Designing an antibody against an MmcQ/YjbR family protein

The target is an MmcQ/YjbR family DNA-binding protein from Betaproteobacteria.

Target sequence: MLSRSAARKILLALPDTSEGAHMGHPDFRVGNRIFASLAPGKKPVAVVKLSAANQTALLTMDPDAYSLNGWSRMGWTNVHLDKTTPTRFRTLAQESWSAVASAPRRA

Starting antibody Fv, with heavy (HC) and light (LC) chains each numbered sequentially: VH: QVQLVQSGAEVKKPGASVKVSCKASGYTFTYYRDQWVRQAPGQGLEWMGEIGNKEEVLEYTENFKDRVTMTRDTSTSTVYMELSSLRSEDTAVYYCARNPLDYIKLKGSDVWGQGTLVTVSS VL: DIQMTQSPSSLSASVGDRVTITCGASENIFNALNWYQQKPGKAPKLLIYGADNLEDGVPSRFSGSGSGTDFTLTISSLQPEDFATYYCQNDFLSPLTFGQGTKVEIK

In silico complex, binder last:
């Protein structure tokens, strides 16, 4: 089980990470590109960008911990923080950070 | 009131182009993406493509990708679909619809335009 | 492309009947399935999103179920205003294909 505040600390520990807001929700950026956000609601949810293969694998293996949203065709995936561990979330946060930090910029 | 209002019916000849507009009102336009769906007389729904904000989503069905262009103008809250090289089988009602960019849930299209009949005849 | 196959293509039922319509996806779409109702001359109306979420303002006699590749729309007690064509739609991967439709006629 992981709180929003604990997830925030994990995200901010990543290199060159800054906190902002997008559509009224906290977001976390590297190179001014969003790699994670914290969604509102009763239960704590983080949103991270995963590869299509990893997104599919996680949704298949643990549908209670992962779910789709309006951004999921772009790789964005809900992580239900009350269903994960700090170690697991750190791994996912690092994957999202790395994918966004290394991606070519779009025109 | 939340609504999508489409441009009026059009009659075109084969080989021409048509540009259908869809104007949003009553909500924050940039919190949604839009899709275009057509329906030929007596037929089912055919998804044509979707368009989001600038860098997010622009996808067309393969059948249309060489003939369709979708654009958005956030200053007028209007989305456009242009279909070129029209054929008689392009005769259909063309619908626009919004899709929420929701962080938690994957939602469907809760608001649709009234439809625009495009008739292609020689 | 993900193909969506509805069954039956049409049906006739009496007011008060329980009606079920099925939708099969050619590959796993998790819960990314929408159901729409369309009456003649009108735009489609969203009934169900994410396989089992009832859209606001839709009567509770409508319900959705299923995940993966097999989905069902149920009308628990058919009403005269439920005469319409029903479509499922893939919402997982573009193209966001529709099923061919199921026409429901009131006896």
């Amino acid at each position: 089980m992981l709180s929003r505040s604990a997830a925030r600390k994990i995200l901010l520990a990543l290199p060159d990470t800054s906190e902002g807001a997008h559509m009224g929700h906290p977001d976390f950026r590297v190179g001014n590109r969003i790699f994670a956000s914290l969604a509102p609601g009763k239960k704590p949810v983080a949103v991270v960008k995963l590869s299509a293969a990893n997104q599919t694998a996680l949704l298949t293996m643990d549908p209670d911990a992962y779910s789709l949203n309006g951004w999921s065709r772009m790789g964005w995936t809900n992580v239900h923080l009350d269903k994960t561990t700090p170690t697991r979330f750190r791994t996912l946060a690092q994957e999202s950070w790395s994918a966004v930090a290394s991606a070519p910029r779009r025109a | 009131q939340v609504q999508l209002v489409q441009s009026g019916a059009e009659v075109k000849k084969p080989g021409a182009s048509v540009k259908v507009s869809c104007k949003a009102s009553g909500y924050t336009f940039t919190y949604y993406r839009d899709q275009w769906v057509r329906q030929a007389p007596g037929q089912g729904l055919e998804w044509m493509g979707e368009i989001g904000n600038k860098e997010e989503v622009l996808e067309y069905t393969e059948n249309f990708k060489d003939r369709v262009t979708m654009t958005r103008d956030t200053s007028t809250s209007t989305v456009y679909m242009e279909l070129s090289s029209l054929r008689s089988e392009d005769t259909a009602v063309y619908y626009c619809a919004r899709n929420p960019l929701d962080y938690i849930k994957l939602k469907g299209s809760d608001v649709w335009g009234q439809g625009t009949l495009v008739t292609v005849s020689s | 492309d993900i193909q969506m196959t509805q069954s039956p293509s049409s049906l006739s039922a009496s007011v008060g009947d329980r009606v079920t319509i099925t939708c099969g996806a050619s590959e796993n779409i998790f819960n990314a399935l929408n159901w729409y109702q369309q009456k003649p001359g009108k735009a489609p109306k969203l009934l169900i999103y994410g396989a089992d979420n009832l859209e606001d303002g839709v009567p509770s006699r409508f319900s959705g179920s299923g995940s993966g590749t097999d989905f069902t729309l149920t009308i628990s007690s058919l009403q005269p205003e439920d005469f319409a064509t029903y479509y499922c739609q893939n919402d997982f991967l573009s193209p966001l294909t529709f099923g061919q439709g199921t026409k429901v006629e009131i006896k």

Nothing here was measured in an experiment: all structures and effects on binding are computed predictions.

What does HC D102G + LC N31D do to the starting design, our first parent? It is predicted to be very damaging. In the parent, HC Asp102 makes a backbone hydrogen bond with target Gly70, and LC Asn31 grazes target Leu68. The new design cannot be placed reliably on the target. Glycine may loosen the HC loop, but either swap could be responsible.

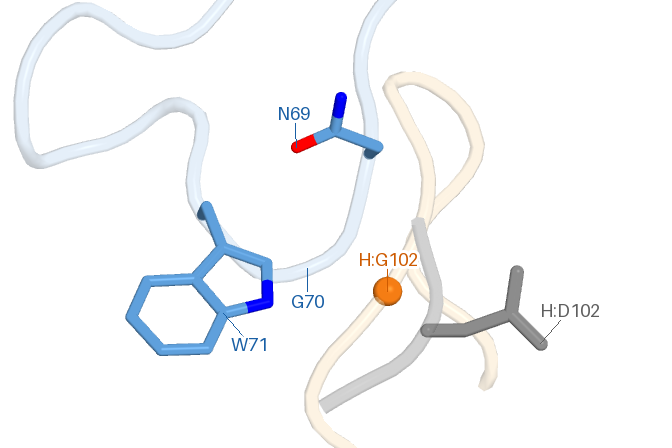
HC D102G laid onto the parent's pose near target Asn69, Gly70 and Trp71, with the old side chain gray, the new one orange and target residues blue. In every panel, a dashed line is a polar contact in that particular model; some don't hold up in repeat predictions, and the text doesn't count them.

How does HC P100Q + HC L106F fare? The calculation strongly disfavors it. Both positions lie in the third HC binding loop, where Pro100 brushes target Gly70 and Leu106 rests against target Leu68 and Asn69. With a flexible glutamine and a bulkier phenylalanine, the binding position becomes uncertain, so the two effects cannot be separated.

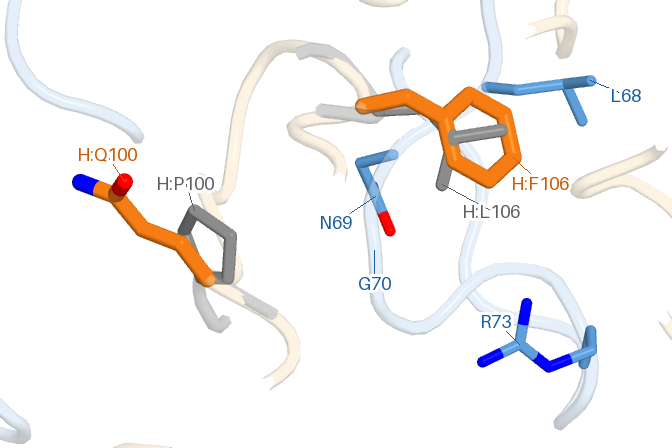
HC P100Q + HC L106F with target Leu68, Asn69, Gly70 and Arg73.

What comes of LC S94E? The result is a predicted loss. Ser94, in the third LC loop, only skims target Arg73, whereas glutamate lies against it and forms a salt bridge. The new contact does not explain the loss, although HC Glu50 and LC Asp91 already pair with this arginine, and another acid may crowd negative charge together.

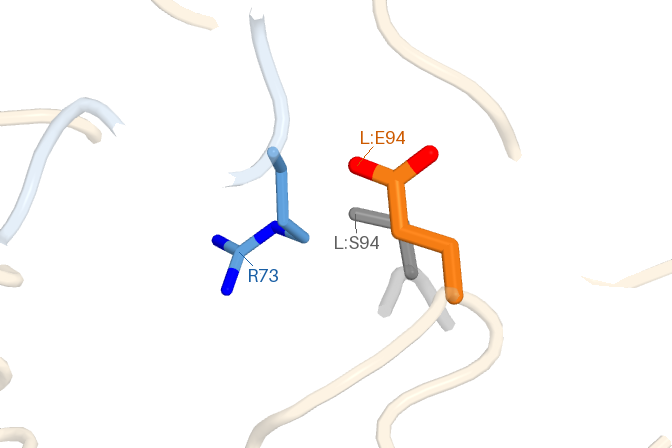
LC S94E beside target Arg73.

What happens with HC P100N alone? The modelled interface deteriorates. Proline and asparagine both make only faint contact with target Gly70, so the contacts offer no explanation.

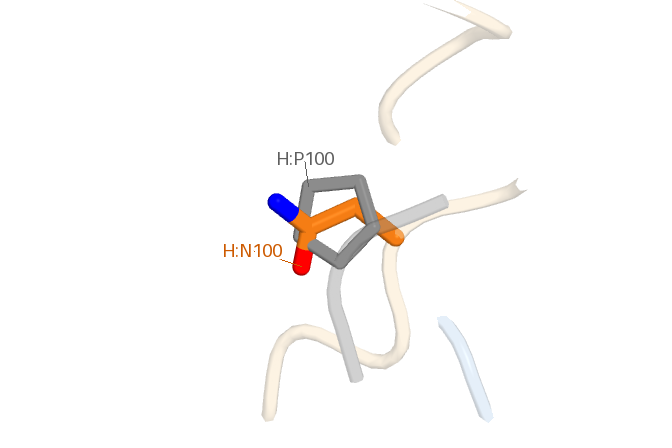
HC P100N, with no target residue close enough to draw.

What is the effect of HC L101Q + LC L93R? The pair is predicted to be advantageous, and this design becomes the parent. HC Gln101 lies against target Trp71, as leucine did. LC Leu93 only grazed target Arg73, but arginine reaches a target helix and hydrogen bonds to Gln55 and the backbone of Ala52. Elsewhere, HC Glu59 gains a salt bridge to target Arg73, while LC Asp91 loses its backbone hydrogen bond to it. Arginine's length and hydrogen bond donors plausibly help, though neither swap is tested alone.

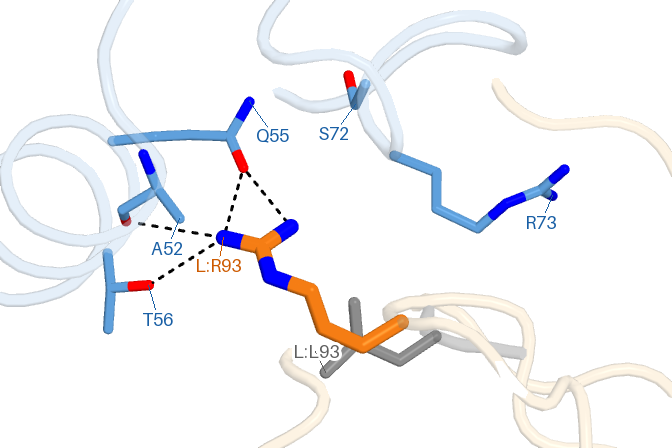
LC L93R with target Ala52, Gln55, Thr56, Ser72 and Arg73.

Where does HC D102E + LC A32R lead? This design is expected to be a much weaker binder. The parent has a backbone hydrogen bond from HC Asp102 to target Gly70 and a glancing contact from LC Ala32 to target Leu68. With both side chains enlarged, no dependable binding position emerges. Arginine may fit poorly beside the leucine, but the glutamate could also be at fault.

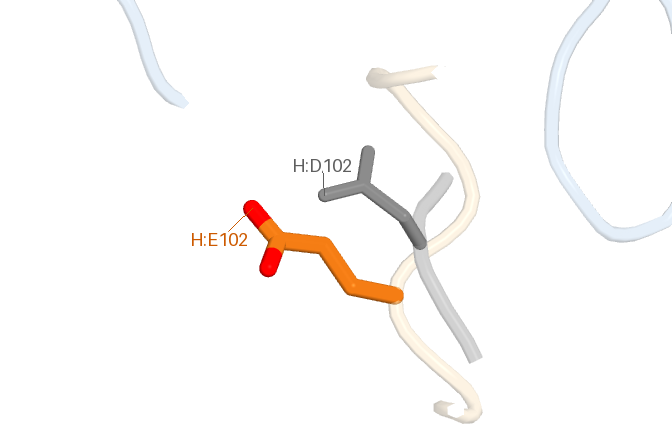
HC D102E, with no target residue near enough to show.

How does LC S94T compare with the parent? It is predicted to be tolerated. Ser94 now hydrogen bonds to target Arg73, which threonine merely brushes. HC Glu56 also loses contact with target Trp71, and HC Glu59 its salt bridge to Arg73. These contacts appear dispensable, and both small, neutral residues do better here than glutamate did.

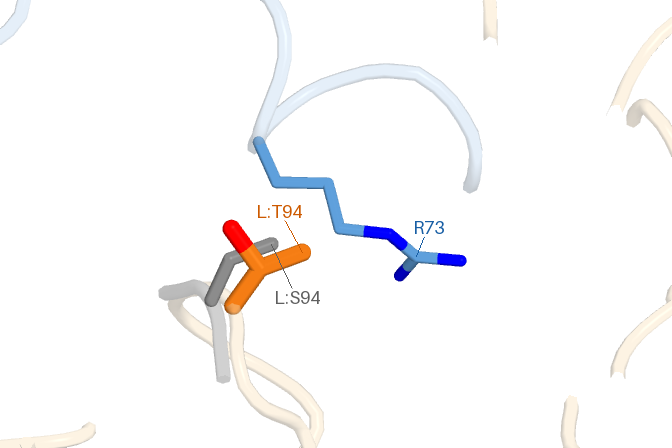
LC S94T beside target Arg73.

What about LC R93F? The modelled interface deteriorates sharply. Phenylalanine cannot make Arg93's hydrogen bonds to target Ala52 and Gln55 and is left skimming target Arg73. The HC Glu59 salt bridge goes too, but the previous design lost it without harm. This points to a need for a long, polar side chain at LC position 93.

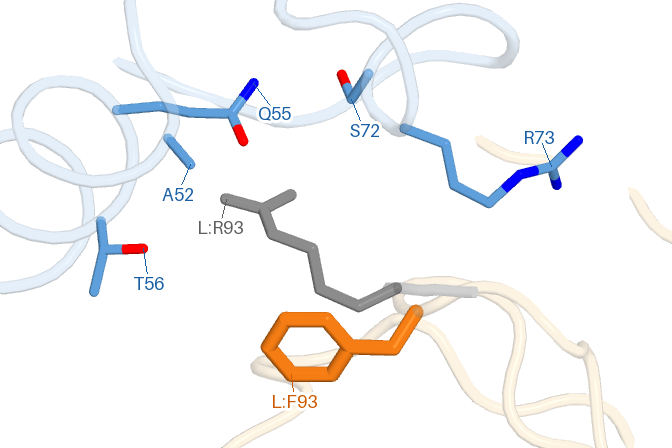
LC R93F with target Ala52, Gln55, Thr56, Ser72 and Arg73.

What follows from HC K105T + LC A32F? A large predicted loss follows. In this parent, HC Lys105 lightly contacts target Leu68, Asn69 and Gly70, and LC Ala32 sits at the edge of Leu68. The new design has no trustworthy placement. Both enlargements of Ala32 accompany large losses, which suggests limited room, though each comes with another swap.

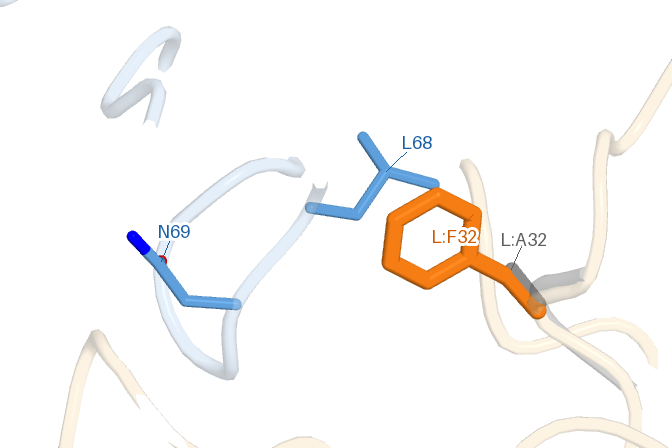
LC A32F laid onto the parent's pose near target Leu68 and Asn69.

How does LC I29Y turn out? It is disfavored by the calculation. Ile29, in the first LC loop, has no consistent target contact, and tyrosine gains only a faint one with target Leu68. The contacts do not account for the result, though the larger ring might disturb its own loop.

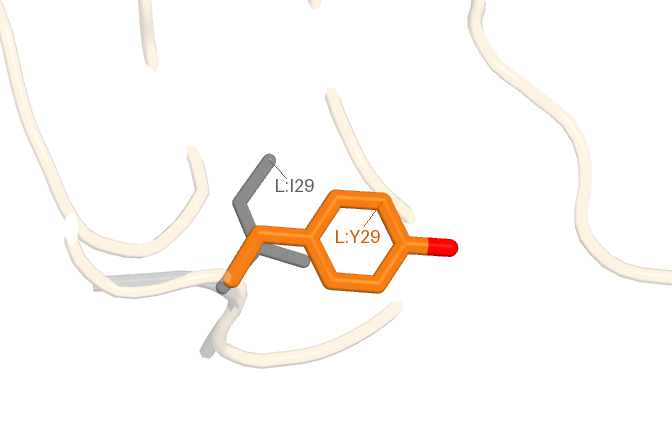
LC I29Y, with no target residue within drawing distance.

What does HC E56Y do? The modelled interface is about as good as before. Glu56, in the second HC loop, lies against target Trp71 and makes a backbone hydrogen bond to target Arg106. Tyrosine keeps neither contact, so they seem to contribute little.

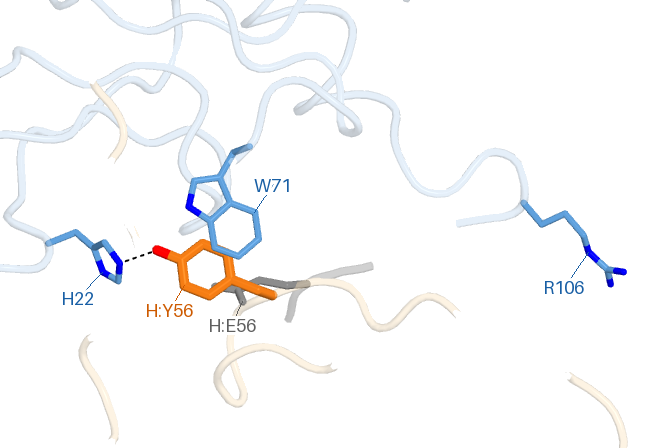
HC E56Y with target His22, Trp71 and Arg106.

What is the outcome of HC D34I + HC Y103D? The pair is predicted to be neutral. HC position 34 makes no lasting target contact with either residue. Tyr103 hydrogen bonds to target His22 and leans on His22 and Trp71, while aspartate hydrogen bonds to target His25 instead. Both keep a backbone hydrogen bond to target Asn69. That bond and a polar link to a histidine may be enough without the ring.

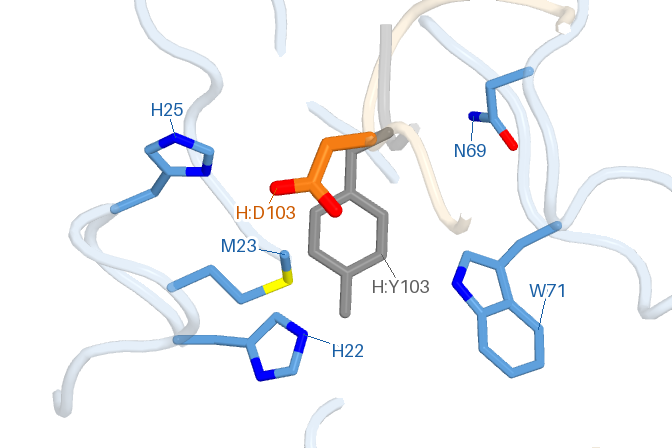
HC Y103D with target His22, Met23, His25, Asn69 and Trp71.

How does HC V57K + HC P100F perform? The calculation shows no clear preference. Lys57 sits against target Met74 as valine did, probably through its hydrocarbon stem, and neither Pro100 nor Phe100 steadily contacts the target. At target Arg73, LC Asp91 regains its backbone hydrogen bond and HC Glu59 loses its salt bridge. Proline is evidently not essential at HC position 100, despite the earlier losses.

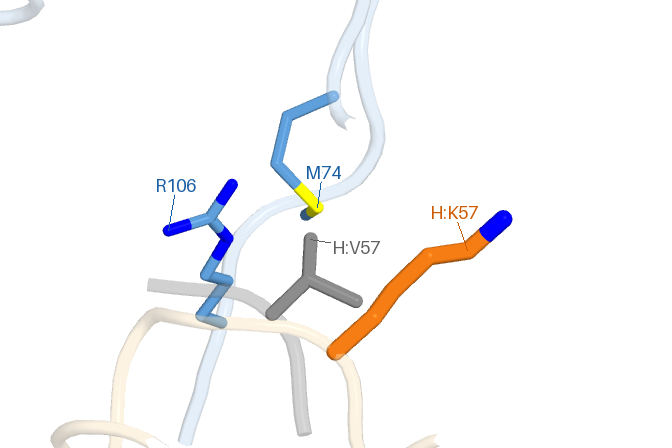
HC V57K with target Met74 and Arg106.

What results from HC Y31G + HC E56K? Both swaps together are predicted to be tolerated. Glycine gives up Tyr31's contact with target Met23, and lysine gives up Glu56's contacts with target Trp71 and Arg106. Even with a ring removed and a charge reversed, little changes, suggesting that these positions are peripheral.

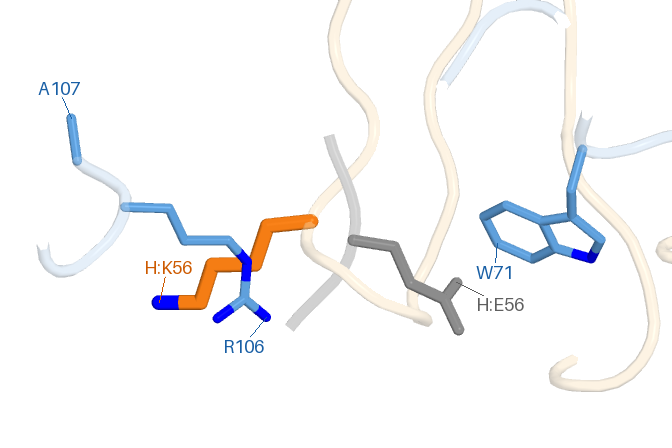
HC E56K with target Trp71, Arg106 and Ala107.

What happens with HC E50W + LC I29L? Predicted binding is far weaker. HC Glu50 forms a salt bridge with target Arg73, whereas tryptophan only brushes target Trp71 and Met74, and the HC Glu59 bridge disappears as well. LC position 29 goes from no regular contact to grazing target Leu68. Depriving Arg73 of acidic partners is a likely cause, but LC position 29 has already proved sensitive and may share the blame.

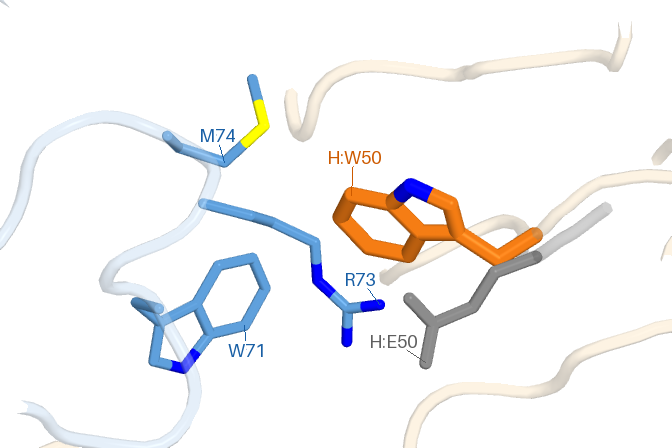
HC E50W with target Trp71, Arg73 and Met74.

What is the effect of LC L96A? The modelled interface improves, and this design becomes the parent. Leucine and alanine both lie against target Arg73, and the HC Glu59 salt bridge is lost. No new contact explains the gain, but the smaller side chain may give the arginine more room to settle.

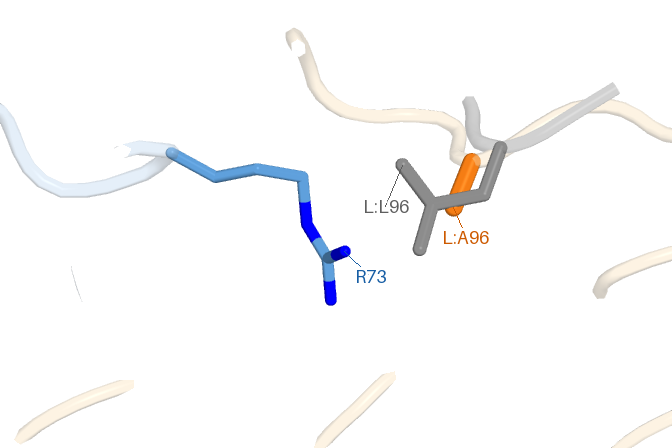
LC L96A beside target Arg73.

How does HC R33F fare? Predicted binding is essentially unchanged, so the parent stays. Arg33, in the first HC loop, hydrogen bonds to the backbone of target Gly70 and lies against target Trp71, but places a positive charge near target Arg73. Phenylalanine keeps only the Trp71 contact, while HC Leu58 gains one with target Arg106. Relief from repulsion may offset the lost hydrogen bond.

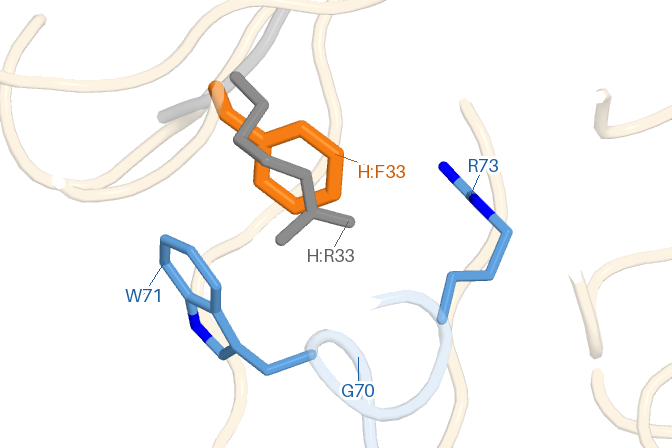
HC R33F with target Gly70, Trp71 and Arg73.

The best design overall carries HC L101Q + LC L93R + LC L96A. It has a confidently modelled interface and is expected to be a stronger binder than the starting design.

Final sequences: VH: QVQLVQSGAEVKKPGASVKVSCKASGYTFTYYRDQWVRQAPGQGLEWMGEIGNKEEVLEYTENFKDRVTMTRDTSTSTVYMELSSLRSEDTAVYYCARNPQDYIKLKGSDVWGQGTLVTVSS VL: DIQMTQSPSSLSASVGDRVTITCGASENIFNALNWYQQKPGKAPKLLIYGADNLEDGVPSRFSGSGSGTDFTLTISSLQPEDFATYYCQNDFRSPATFGQGTKVEIK

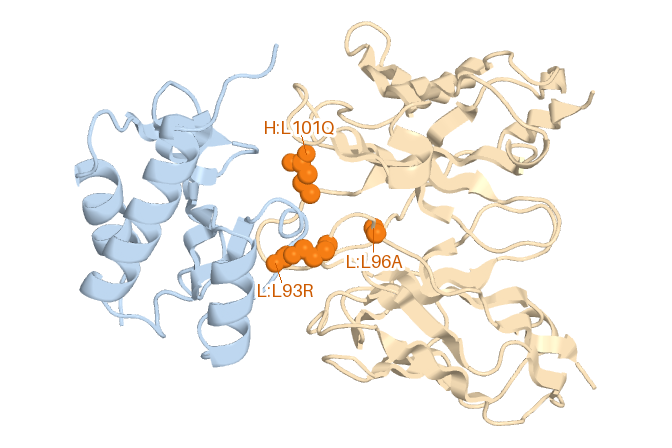
The final complex, with the target pale blue, the binder pale orange and side chains that differ from the start as orange spheres.

The predictions favor a binder that grips the target loop from Leu68 to Met74. Around target Arg73, they favor acids at HC Glu50 and LC Asp91, a small residue at LC position 96 and a small, neutral one at LC position 94. At LC position 93, they favor arginine, hydrogen bonding to target Ala52, Gln55 and Thr56. HC residues 102 to 105 supply backbone hydrogen bonds to target Asn69, Gly70 and Asn78. HC Leu106, LC Phe92 and LC Phe30 provide hydrophobic cover for target Leu68 and Leu59, though none is tested alone. HC positions 31, 33, 56, 57 and 103 appear more permissive.

The calculations disfavor LC Phe93, Glu94 and Tyr29, and HC Asn100. On evidence from paired swaps only, they also argue against enlarging LC Ala32 or replacing HC Glu50, Asp102, Lys105 or Leu106.